# Substitutions in an antibody Fv against a MoaD/ThiS family protein

The site on this MoaD/ThiS family protein, from a Spirochaetota bacterium, posed a mixed chemical problem. It combined strand backbone open to hydrogen bonding, hydrophobic side chains between strands and a helix, and charged groups that are costly to bury without partners. All structures and binding outcomes described here were computed, not measured.

Target sequence: MQDLIKVYIELCGLSGYFSGETRISIRVSRNLASAVQEIRDLLQEKQIKTPYIMYVNDIFVQKISLDEGCTVSKGDVFKIMPVFSGG

Starting Fv: VH: QVQLLESGGGLVQPGRSLRLSCAASGFISRFEPMHWVRQPPGKGLEWVSGSNAANDARVYADSVKGRFTISRDSAKNSLHLQMNSLRVEDTALYYCAKSTIDFYIPGYKEETIDIWGQGTMVTVSS VL: AIRMTQSPSSLSASVGDRVTITCRASQSVDDDVNWYQQKPGKAPNLLIYAASRLQSGVPSRFSGSGSGTDFTLTISSLQPEDFATYYCQQDYDNIYTFGGGTKVEIK

Co-folded model of the target and the binder:
């Protein structure tokens, strides 16, 4: 059996049309580094071209060691937030 | 709206092979899973196999594991099912189905099978 | 694989009746249960996902409830177009399974 893990992507401010957020479910690889890359690839496919930052369960991805030992748990939330440039 | 069209069904003898194909009328993300679901005449739905092209995941029901192989060609926008060692109990209408991922619908959305083809009939009989 | 036991297997009801169909999972599946409607000669249509969330375009007389092992599809006021077979399905596991179906006949 393939080891796919159901997680959520939360798109904060990327909708552009409503004050609400968008949350979708997706199945990703168990390896955290792989899952992060899969989500980045999905965002690119959907033409999300604005700069963004990613959190996993409220932890900034750049602060997480993405070595082969880190895994995804069912229900993990990958929050995507746009980076706004100053005015 | 993406439309799915199955082909490759037919009448075959037990122990033989068939290859089913599913063509999509529009773009399907490699992150949107695709599936085969079958329905024997007058009976209920049975999920057969699923594929996620983004991570090459392939999952099978126990009843077909080792005999059936799912494959997906995201570039050609197609899904296939290679059915070997066919048995009488594999007789069914075979549906191609998919889940949709849409970022632009506000609120909560699940990755759920929501688009189905019309099916292709496979009959396994002497 | 996770077994989904659906009941009843068939029922007859009049237009305007409240109809309840149940589905029991062999283990907890959280809220990962979907409901489908299938009319004769047609592919299934998604009605309810995540146990209780109504799919876009589905009439509000359809509702779903439950979590864990026990799930219910309710049609609050049966209409003539609701003559169909209904299936529950779990997608908690990577191997999906359907219930046996409930055929709803309009008297």
């Amino acid at each position: 059996m393939q080891d796919l893990i159901k997680v959520y992507i939360e798109l904060c401010g990327l909708s552009g049309y409503f004050s609400g957020e968008t949350r979708i479910s997706i199945r990703v690889s168990r390896n955290l580094a792989s899952a992060v890359q899969e989500i980045r690839d999905l965002l690119q496919e959907k033409q999300i071209k604005t700069p963004y930052i990613m959190y996993v369960n409220d932890i900034f991805v750049q602060k997480i060691s993405l070595d082969e030992g880190c895994t995804v748990s069912k229900g993990d939330v990958f929050k995507i937030m746009p980076v706004f440039s100053g005015g | 709206q993406v439309q799915l069209l199955e082909s490759g069904g037919g009448l075959v003898q037990p122990g033989r092979s068939l290859r089913l194909s599913c063509a999509a009328s529009g773009f399907i993300s490699r992150f949107e899973p695709m599936h085969w679901v079958r329905q024997p005449p007058g009976k209920g739905l049975e999920w057969v196999s699923g594929s996620n092209a983004a991570n090459d995941a392939r999952v099978y029901a126990d009843s077909v594991k080792g005999r059936f192989t799912i494959s997906r060609d995201s570039a050609k926008n197609s899904l296939h099912l290679q059915m070997n060692s066919l048995r009488v109990e594999d007789t069914a209408l075979y549906y191609c189905a998919k889940s949709t991922i849409d970022f632009y619908i506000p609120g909560y959305k699940e990755e759920t099978i929501d688009i189905w083809g019309q099916g292709t009939m496979v009959t396994v009989s002497s | 694989a996770i077994r989904m036991t659906q009941s009843p297997s068939s029922l007859s009801a009049s237009v305007g009746d409240r109809v309840t169909i149940t589905c029991r999972a062999s283990q907890s599946v959280d809220d990962d249960v979907n409901w489908y409607q299938q009319k004769p000669g047609k592919a299934p249509n998604l009605l309810i996902y995540a146990a209780s969330r109504l799919q876009s375009g589905v009439p509000s007389r359809f509702s779903g409830s439950g979590s864990g092992t026990d799930f219910t599809l309710t049609i609050s006021s049966l209409q003539p177009e609701d003559f169909a077979t209904y299936y529950c399905q779990q997608d908690y596991d990577n191997i999906y399974t359907f219930g046996g179906g409930t055929k709803v006949e309009i008297k």

HC and LC mark the antibody's heavy and light chains, each numbered sequentially; residues without a chain label belong to the target. Each variant was built on the working design, the best so far, and compared with it.

## HC E111P with LC D32P/N94T

HC Glu111 had formed a salt bridge with Arg27 and a backbone hydrogen bond to Ser25. LC Asp32 had paired with Lys6 and Lys74, and LC Asn94 had hydrogen-bonded to Arg27 and the Leu4 backbone.

The variant was predicted to impair binding severely, and no reliable pose emerged. Removing acids that faced basic residues probably hurt, as may proline's rigid backbone.

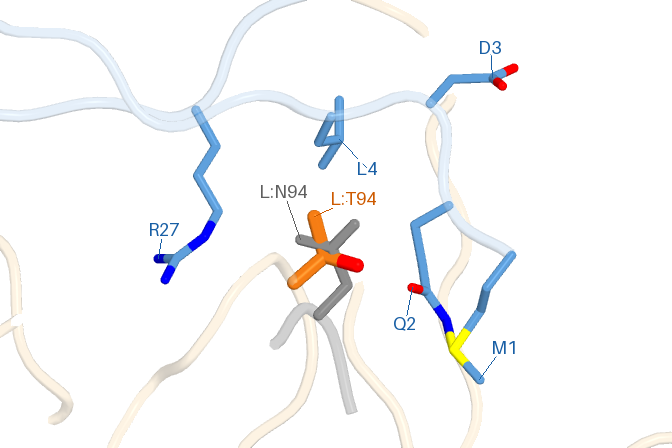
LC N94T near target Gln2, Leu4 and Arg27, with the old side chain gray, the new one orange and target residues blue. Dashes in these pictures mark polar contacts in a single prediction; a bond that most other predictions lack is treated as absent in the text.

## HC F31H/K109Y with LC D32P

HC Phe31 had rested against Ile26 and the helix at Glu38, Asp41, Leu42 and Glu45. HC Lys109 had paired backbones with Arg23 and Ser25, while LC Asp32 bridged Lys6 and Lys74.

Predicted binding was again greatly impaired, leaving no dependable structure to inspect. LC D32P, shared with the previous variant, was a suspect but was never tested alone.

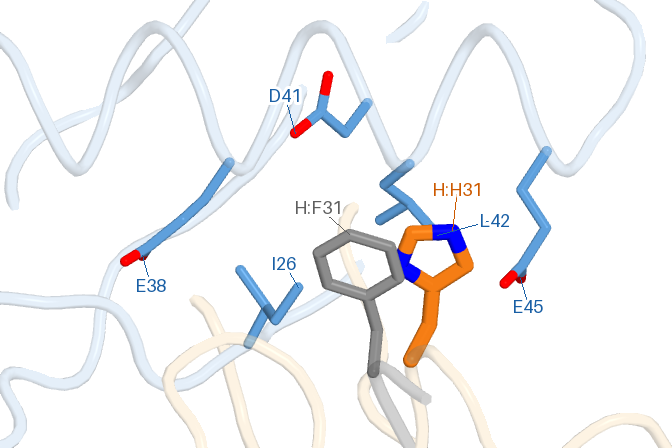
HC F31H overlaid on the earlier pose, near target Ile26, Asp41, Leu42 and Glu45.

## HC S29N/D102S with LC I95L

HC Ser29 had hydrogen-bonded to Glu45. HC Asp102 had only grazed Ile24, and LC Ile95 had brushed Met1.

These substitutions were predicted to impair binding sharply, and the complex could not be modelled with confidence. The few contacts at stake did not explain so large a loss.

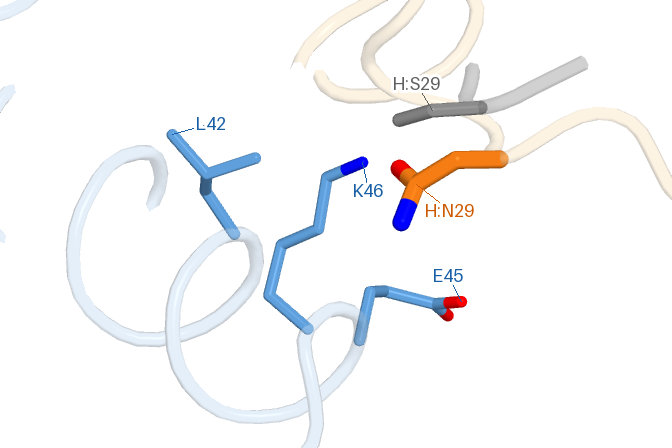
HC S29N beside target Leu42, Glu45 and Lys46.

## HC F27L/N55G/I101H

HC Phe27 had leaned on Glu45, and HC Asn55 had lightly met the surface around Arg27 and Glu38. HC Ile101 had packed against Ile26 and hydrogen-bonded through its backbone to Lys46.

The set was predicted to impair binding badly, with no trustworthy pose. A polar histidine may have been a poor match for the aliphatic surface beneath HC Ile101.

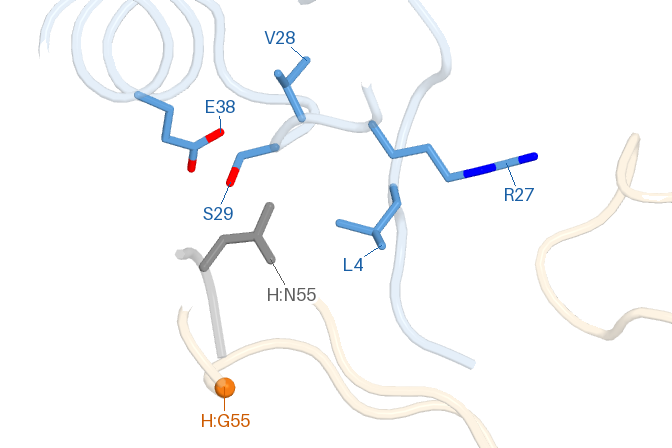
HC N55G overlaid on the earlier pose, near target Leu4, Arg27, Ser29 and Glu38.

## HC Y104Q/K109Q/E111D

In CDR-H3, HC Tyr104 had hydrogen-bonded to the Lys46 backbone. HC Lys109 had run alongside Arg23 to Ser25, and HC Glu111 had paired with Arg27.

This variant was predicted to improve binding and became the working design. HC Asp111 formed salt bridges with both Lys6 and Arg27. HC Gln109 packed on Ile24 and Ser25 and bonded to the latter's backbone, while HC Gln104 only skimmed Tyr17 to Ser19. The shorter acid and the removal of a positive charge plausibly suited this basic face, outweighing lost contacts such as HC Tyr108 against Tyr8.

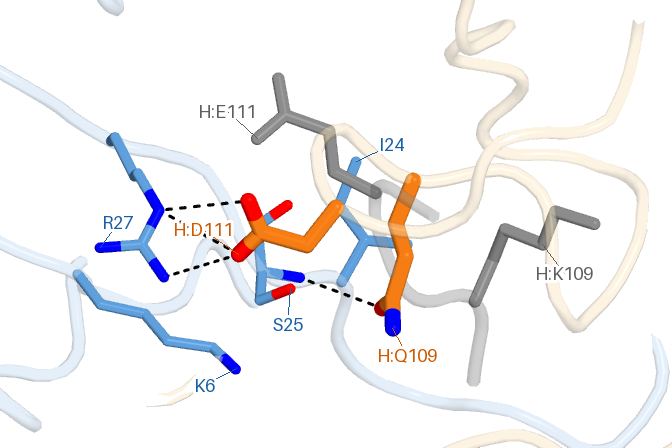
HC K109Q/E111D, with the old binder overlaid on the new pose, near target Lys6, Ile24, Ser25 and Arg27.

## HC E110N with LC D32G/Y92L

HC Glu110 had bonded to the backbone of Ser25 and Arg27. LC Asp32 had paired with Lys6 and Lys74, and LC Tyr92 had lain against Lys74.

The combination was predicted to impair binding. HC Asn110 hydrogen-bonded to Lys6 and Ser25, and LC Leu92 still reached Lys74, but LC Gly32 made no lasting contact. Neutral hydrogen bonds apparently could not make up for the missing charges.

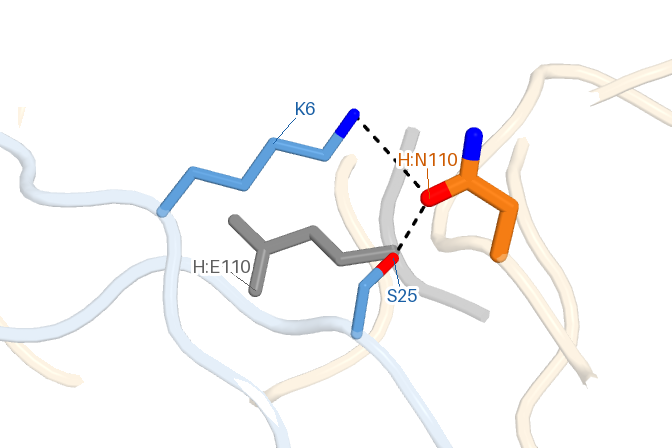
HC E110N, with the old binder overlaid on the new pose, near target Lys6 and Ser25.

## HC S29T/R58Y with LC Y96I

HC Ser29 had bonded to Glu45, HC Arg58 had lacked a stable target contact, and LC Tyr96 had grazed Arg27.

Predicted binding was essentially unchanged, so the working design stayed. HC Thr29 lost the hydrogen bond, HC Tyr58 brushed Leu4, and LC Ile96 brushed Lys6 and Arg27. Elsewhere, HC Asn52 gained a bond to Arg27 while packing on Leu42 was lost, changes that may have offset each other.

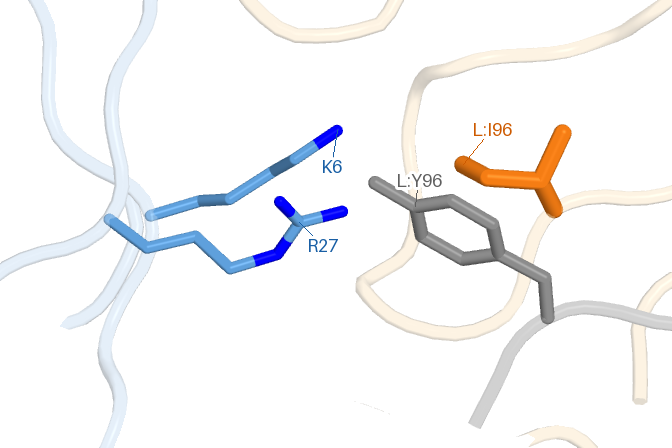
LC Y96I beside target Lys6 and Arg27.

## HC Q104S/Q109Y with LC Y96W

HC Gln104 had skimmed Tyr17 to Ser19, HC Gln109 had engaged Ile24 and Ser25, and LC Tyr96 had lightly touched Arg27.

Together the substitutions were predicted to impair binding. HC Tyr109 packed on Thr22 and Ile24 and paired backbones with Arg23 and Ser25. HC Ser104 lost touch with the target, and LC Trp96 still only grazed Arg27. These contacts offered no clear cause.

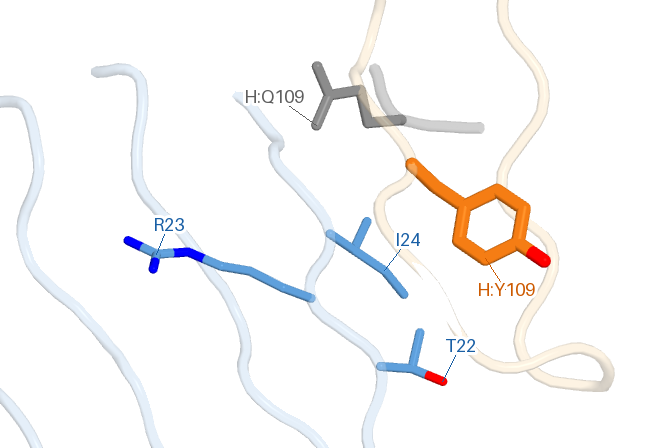
HC Q109Y, with the old binder overlaid on the new pose, near target Thr22, Arg23 and Ile24.

## HC F31P/F103Y with LC N94V

HC Phe31 had covered Asp41, Leu42 and Glu45. HC Phe103 had nestled among Ile9, Leu11, Ile24, Leu42, Leu43 and Lys46, and LC Asn94 had bonded to Leu4 and Arg27.

A severe impairment of binding was predicted, without a credible pose. Tyrosine may have brought an unpaired hydroxyl to a hydrophobic pocket, and valine could not replace the amide's hydrogen bonds.

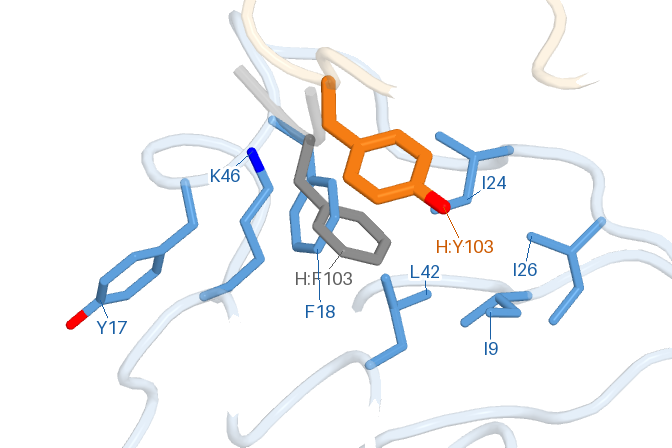
HC F103Y near target Ile9, Phe18, Ile24, Leu42 and Lys46.

## HC F103Y with LC D91S/Y96F

HC Phe103 had filled the hydrophobic pocket. LC Asp91 had made a salt bridge with Lys6 and backbone hydrogen bonds to Lys6 and Arg27, and LC Tyr96 had brushed Arg27.

This variant was also predicted to impair binding greatly. HC Tyr103 touched Phe18, Ile24 and Lys46 but left Ile9 and the leucines. LC Ser91 kept only the Arg27 bond, LC Phe96 remained marginal, and LC Asp32 lost Lys74. Poorer burial and weaker charge pairing probably both contributed.

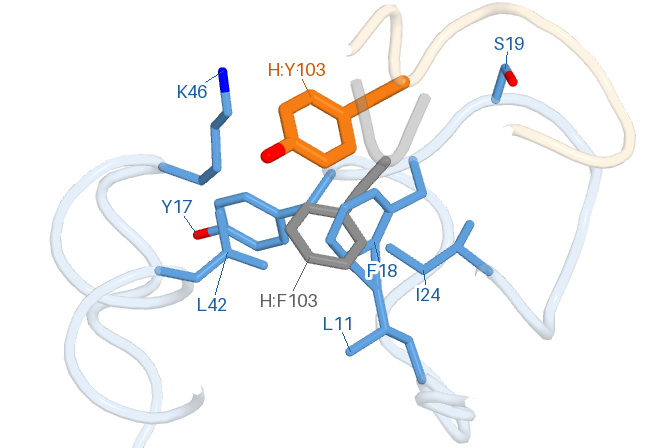
HC F103Y near target Leu11, Phe18, Ile24, Leu42 and Lys46.

## HC F103W with LC D30Y/Y49R

HC Phe103 had occupied the pocket, LC Asp30 had barely reached Lys74, and the framework residue LC Tyr49 had made no consistent contact.

Binding was predicted to be impaired. HC Trp103 kept the pocket contacts except Ile9. Neither new LC residue engaged the target, and LC Asp32 again lost Lys74. The larger ring may have fitted less well, or the more positive light chain may have disfavored the nearby lysines.

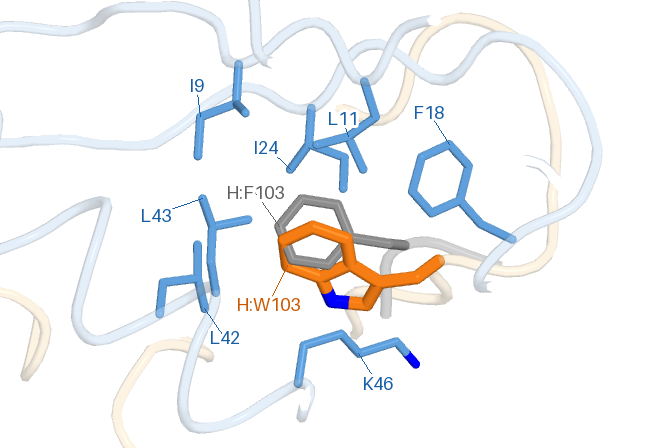
HC F103W among target Ile9, Leu11, Ile24, Leu42, Leu43 and Lys46.

## HC Q104Y/D111N with LC D91S

HC Gln104 had lain lightly near Phe18. HC Asp111 had paired with Lys6 and Arg27, and LC Asp91 with Lys6.

The variant was predicted to impair binding heavily and gave no convincing complex. Tyrosine at HC 104 had been compatible with the starting pose, so neutralizing both aspartates was the likelier cause.

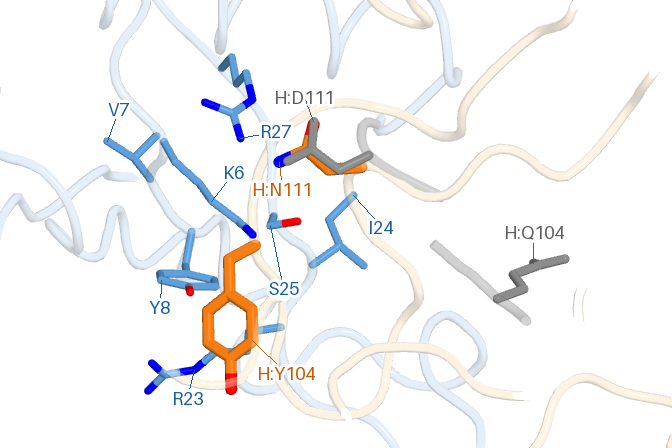
HC Q104Y/D111N overlaid on the earlier pose, with target Lys6, Tyr8, Arg23, Ser25 and Arg27.

## HC F103M with LC D91G/N94Y

HC Phe103 had sat in the pocket, LC Asp91 had paired with Lys6, and LC Asn94 had linked Leu4 and Arg27.

Predicted binding was strongly impaired. HC Met103 reached only Leu11, Ile24 and Lys46. LC Gly91 retained the backbone bonds without the salt bridge, and LC Tyr94 merely grazed Arg27. HC Glu110 replaced HC Asp111 as Arg27's partner, and LC Asp32 lost Lys74. Both the packing and the polar network seemed to have weakened.

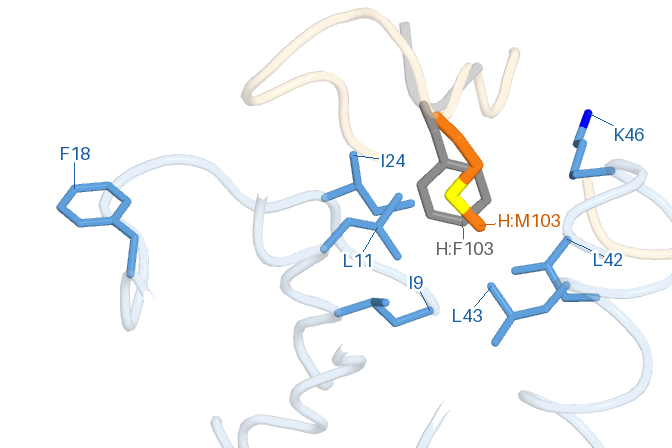
HC F103M among target Ile9, Leu11, Ile24, Leu42, Leu43 and Lys46.

## HC S29A/F31N with LC Y49F

HC Ser29 had bonded to Glu45, and HC Phe31 had lain across Asp41, Leu42 and Glu45. LC Tyr49 had no regular partner on the target.

The substitutions were predicted to improve binding and were carried into the working design. HC Asn31 packed against Lys46, while HC Ala29 and LC Phe49 made no persistent contact. HC Asn52 gained Leu4 packing and a bond to the Arg27 backbone, and HC Asn55 bonded to Glu38, although HC Phe103 lost Leu42. Taking a bulky ring off the acidic helix face may have let CDR-H2 settle closer.

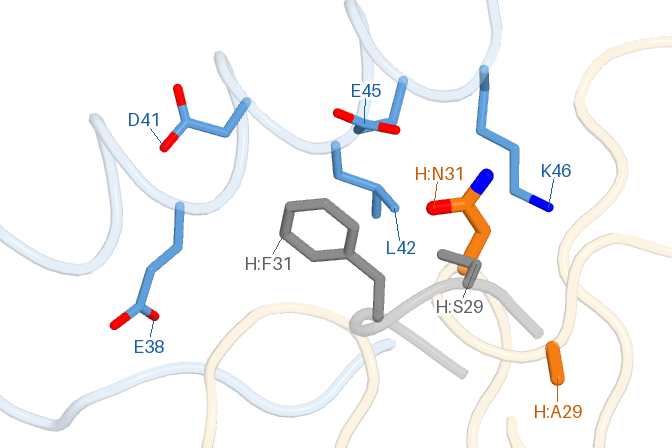
HC S29A/F31N beside target Glu38, Asp41, Leu42, Glu45 and Lys46.

## HC N52R/P106N/G107Y

HC Asn52 had contacted Leu4 and the Arg27 backbone. HC Pro106 had brushed Glu21 and Thr22, and HC Gly107 had paired backbones with Glu21 and Arg23.

The prediction was a large impairment of binding, with the pose left uncertain. Replacing proline and glycine may have distorted the loop, and the new arginine may have been repelled by Arg27.

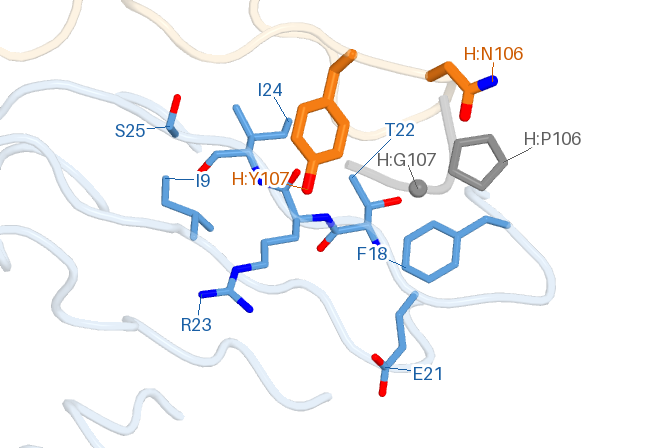
HC P106N/G107Y overlaid on the earlier pose, along target Glu21, Thr22, Arg23 and Ile24.

## HC I101W with LC Y92G/N94I

HC Ile101 had packed on Ile24 and Lys46, and LC Tyr92 on Lys74. LC Asn94 had bonded to Arg27 and the backbone of Gln2 and Leu4.

This set was predicted to impair binding drastically, and no reliable pose was found. Tryptophan may have crowded the pocket rim, while the LC substitutions removed a packing surface and a hydrogen-bonding amide.

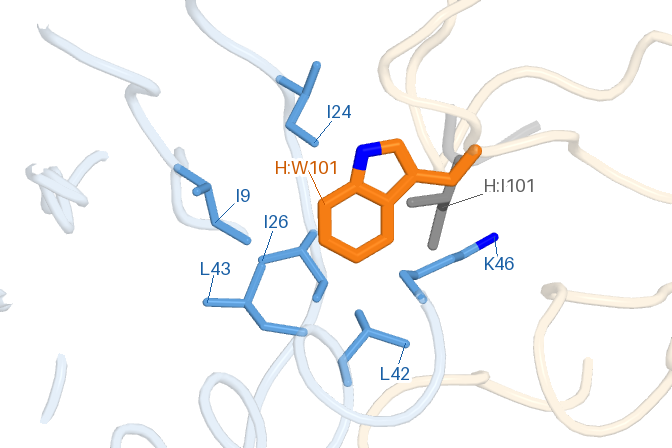
HC I101W near target Ile24, Ile26, Leu42 and Lys46.

## HC S29A/F31N/Y104Q/K109Q/E111D with LC Y49F

The best design combined these substitutions. It was predicted to improve binding greatly over the start, with a confidently modelled interface.

Final Fv: VH: QVQLLESGGGLVQPGRSLRLSCAASGFIARNEPMHWVRQPPGKGLEWVSGSNAANDARVYADSVKGRFTISRDSAKNSLHLQMNSLRVEDTALYYCAKSTIDFQIPGYQEDTIDIWGQGTMVTVSS VL: AIRMTQSPSSLSASVGDRVTITCRASQSVDDDVNWYQQKPGKAPNLLIFAASRLQSGVPSRFSGSGSGTDFTLTISSLQPEDFATYYCQQDYDNIYTFGGGTKVEIK

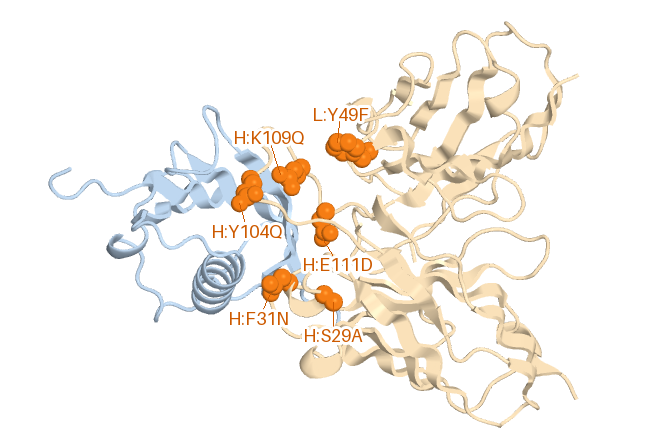
The final complex, with the target pale blue, the binder pale orange and side chains differing from the start as orange spheres.

## What the predictions favored at this site

Because substitutions always came in groups, these preferences were inferred from patterns. The predictions favored a CDR-H3 that paired backbones with the Glu21 to Ser25 strand through HC Gly107 and Gln109. They also favored HC Phe103 in the pocket of Ile9, Leu11, Ile24 and Leu43, with HC Ile101 alongside. Every variant carrying tyrosine, tryptophan or methionine at HC 103 fared worse.

The basic patch of Lys6, Arg27 and Lys74 called for acids at HC 110 and 111 and at LC 30, 32 and 91. Small amides suited LC 94 and HC 52 and 55, where they hydrogen-bonded to the target. Along the helix, the best design used HC Asn31, with HC Arg30 pairing with Glu45 and HC Glu32 with Lys46.

The changes to avoid were neutralizing the acids around the basic patch, replacing LC Asn94, adding proline at contact positions, and putting larger rings at HC 101 or 107.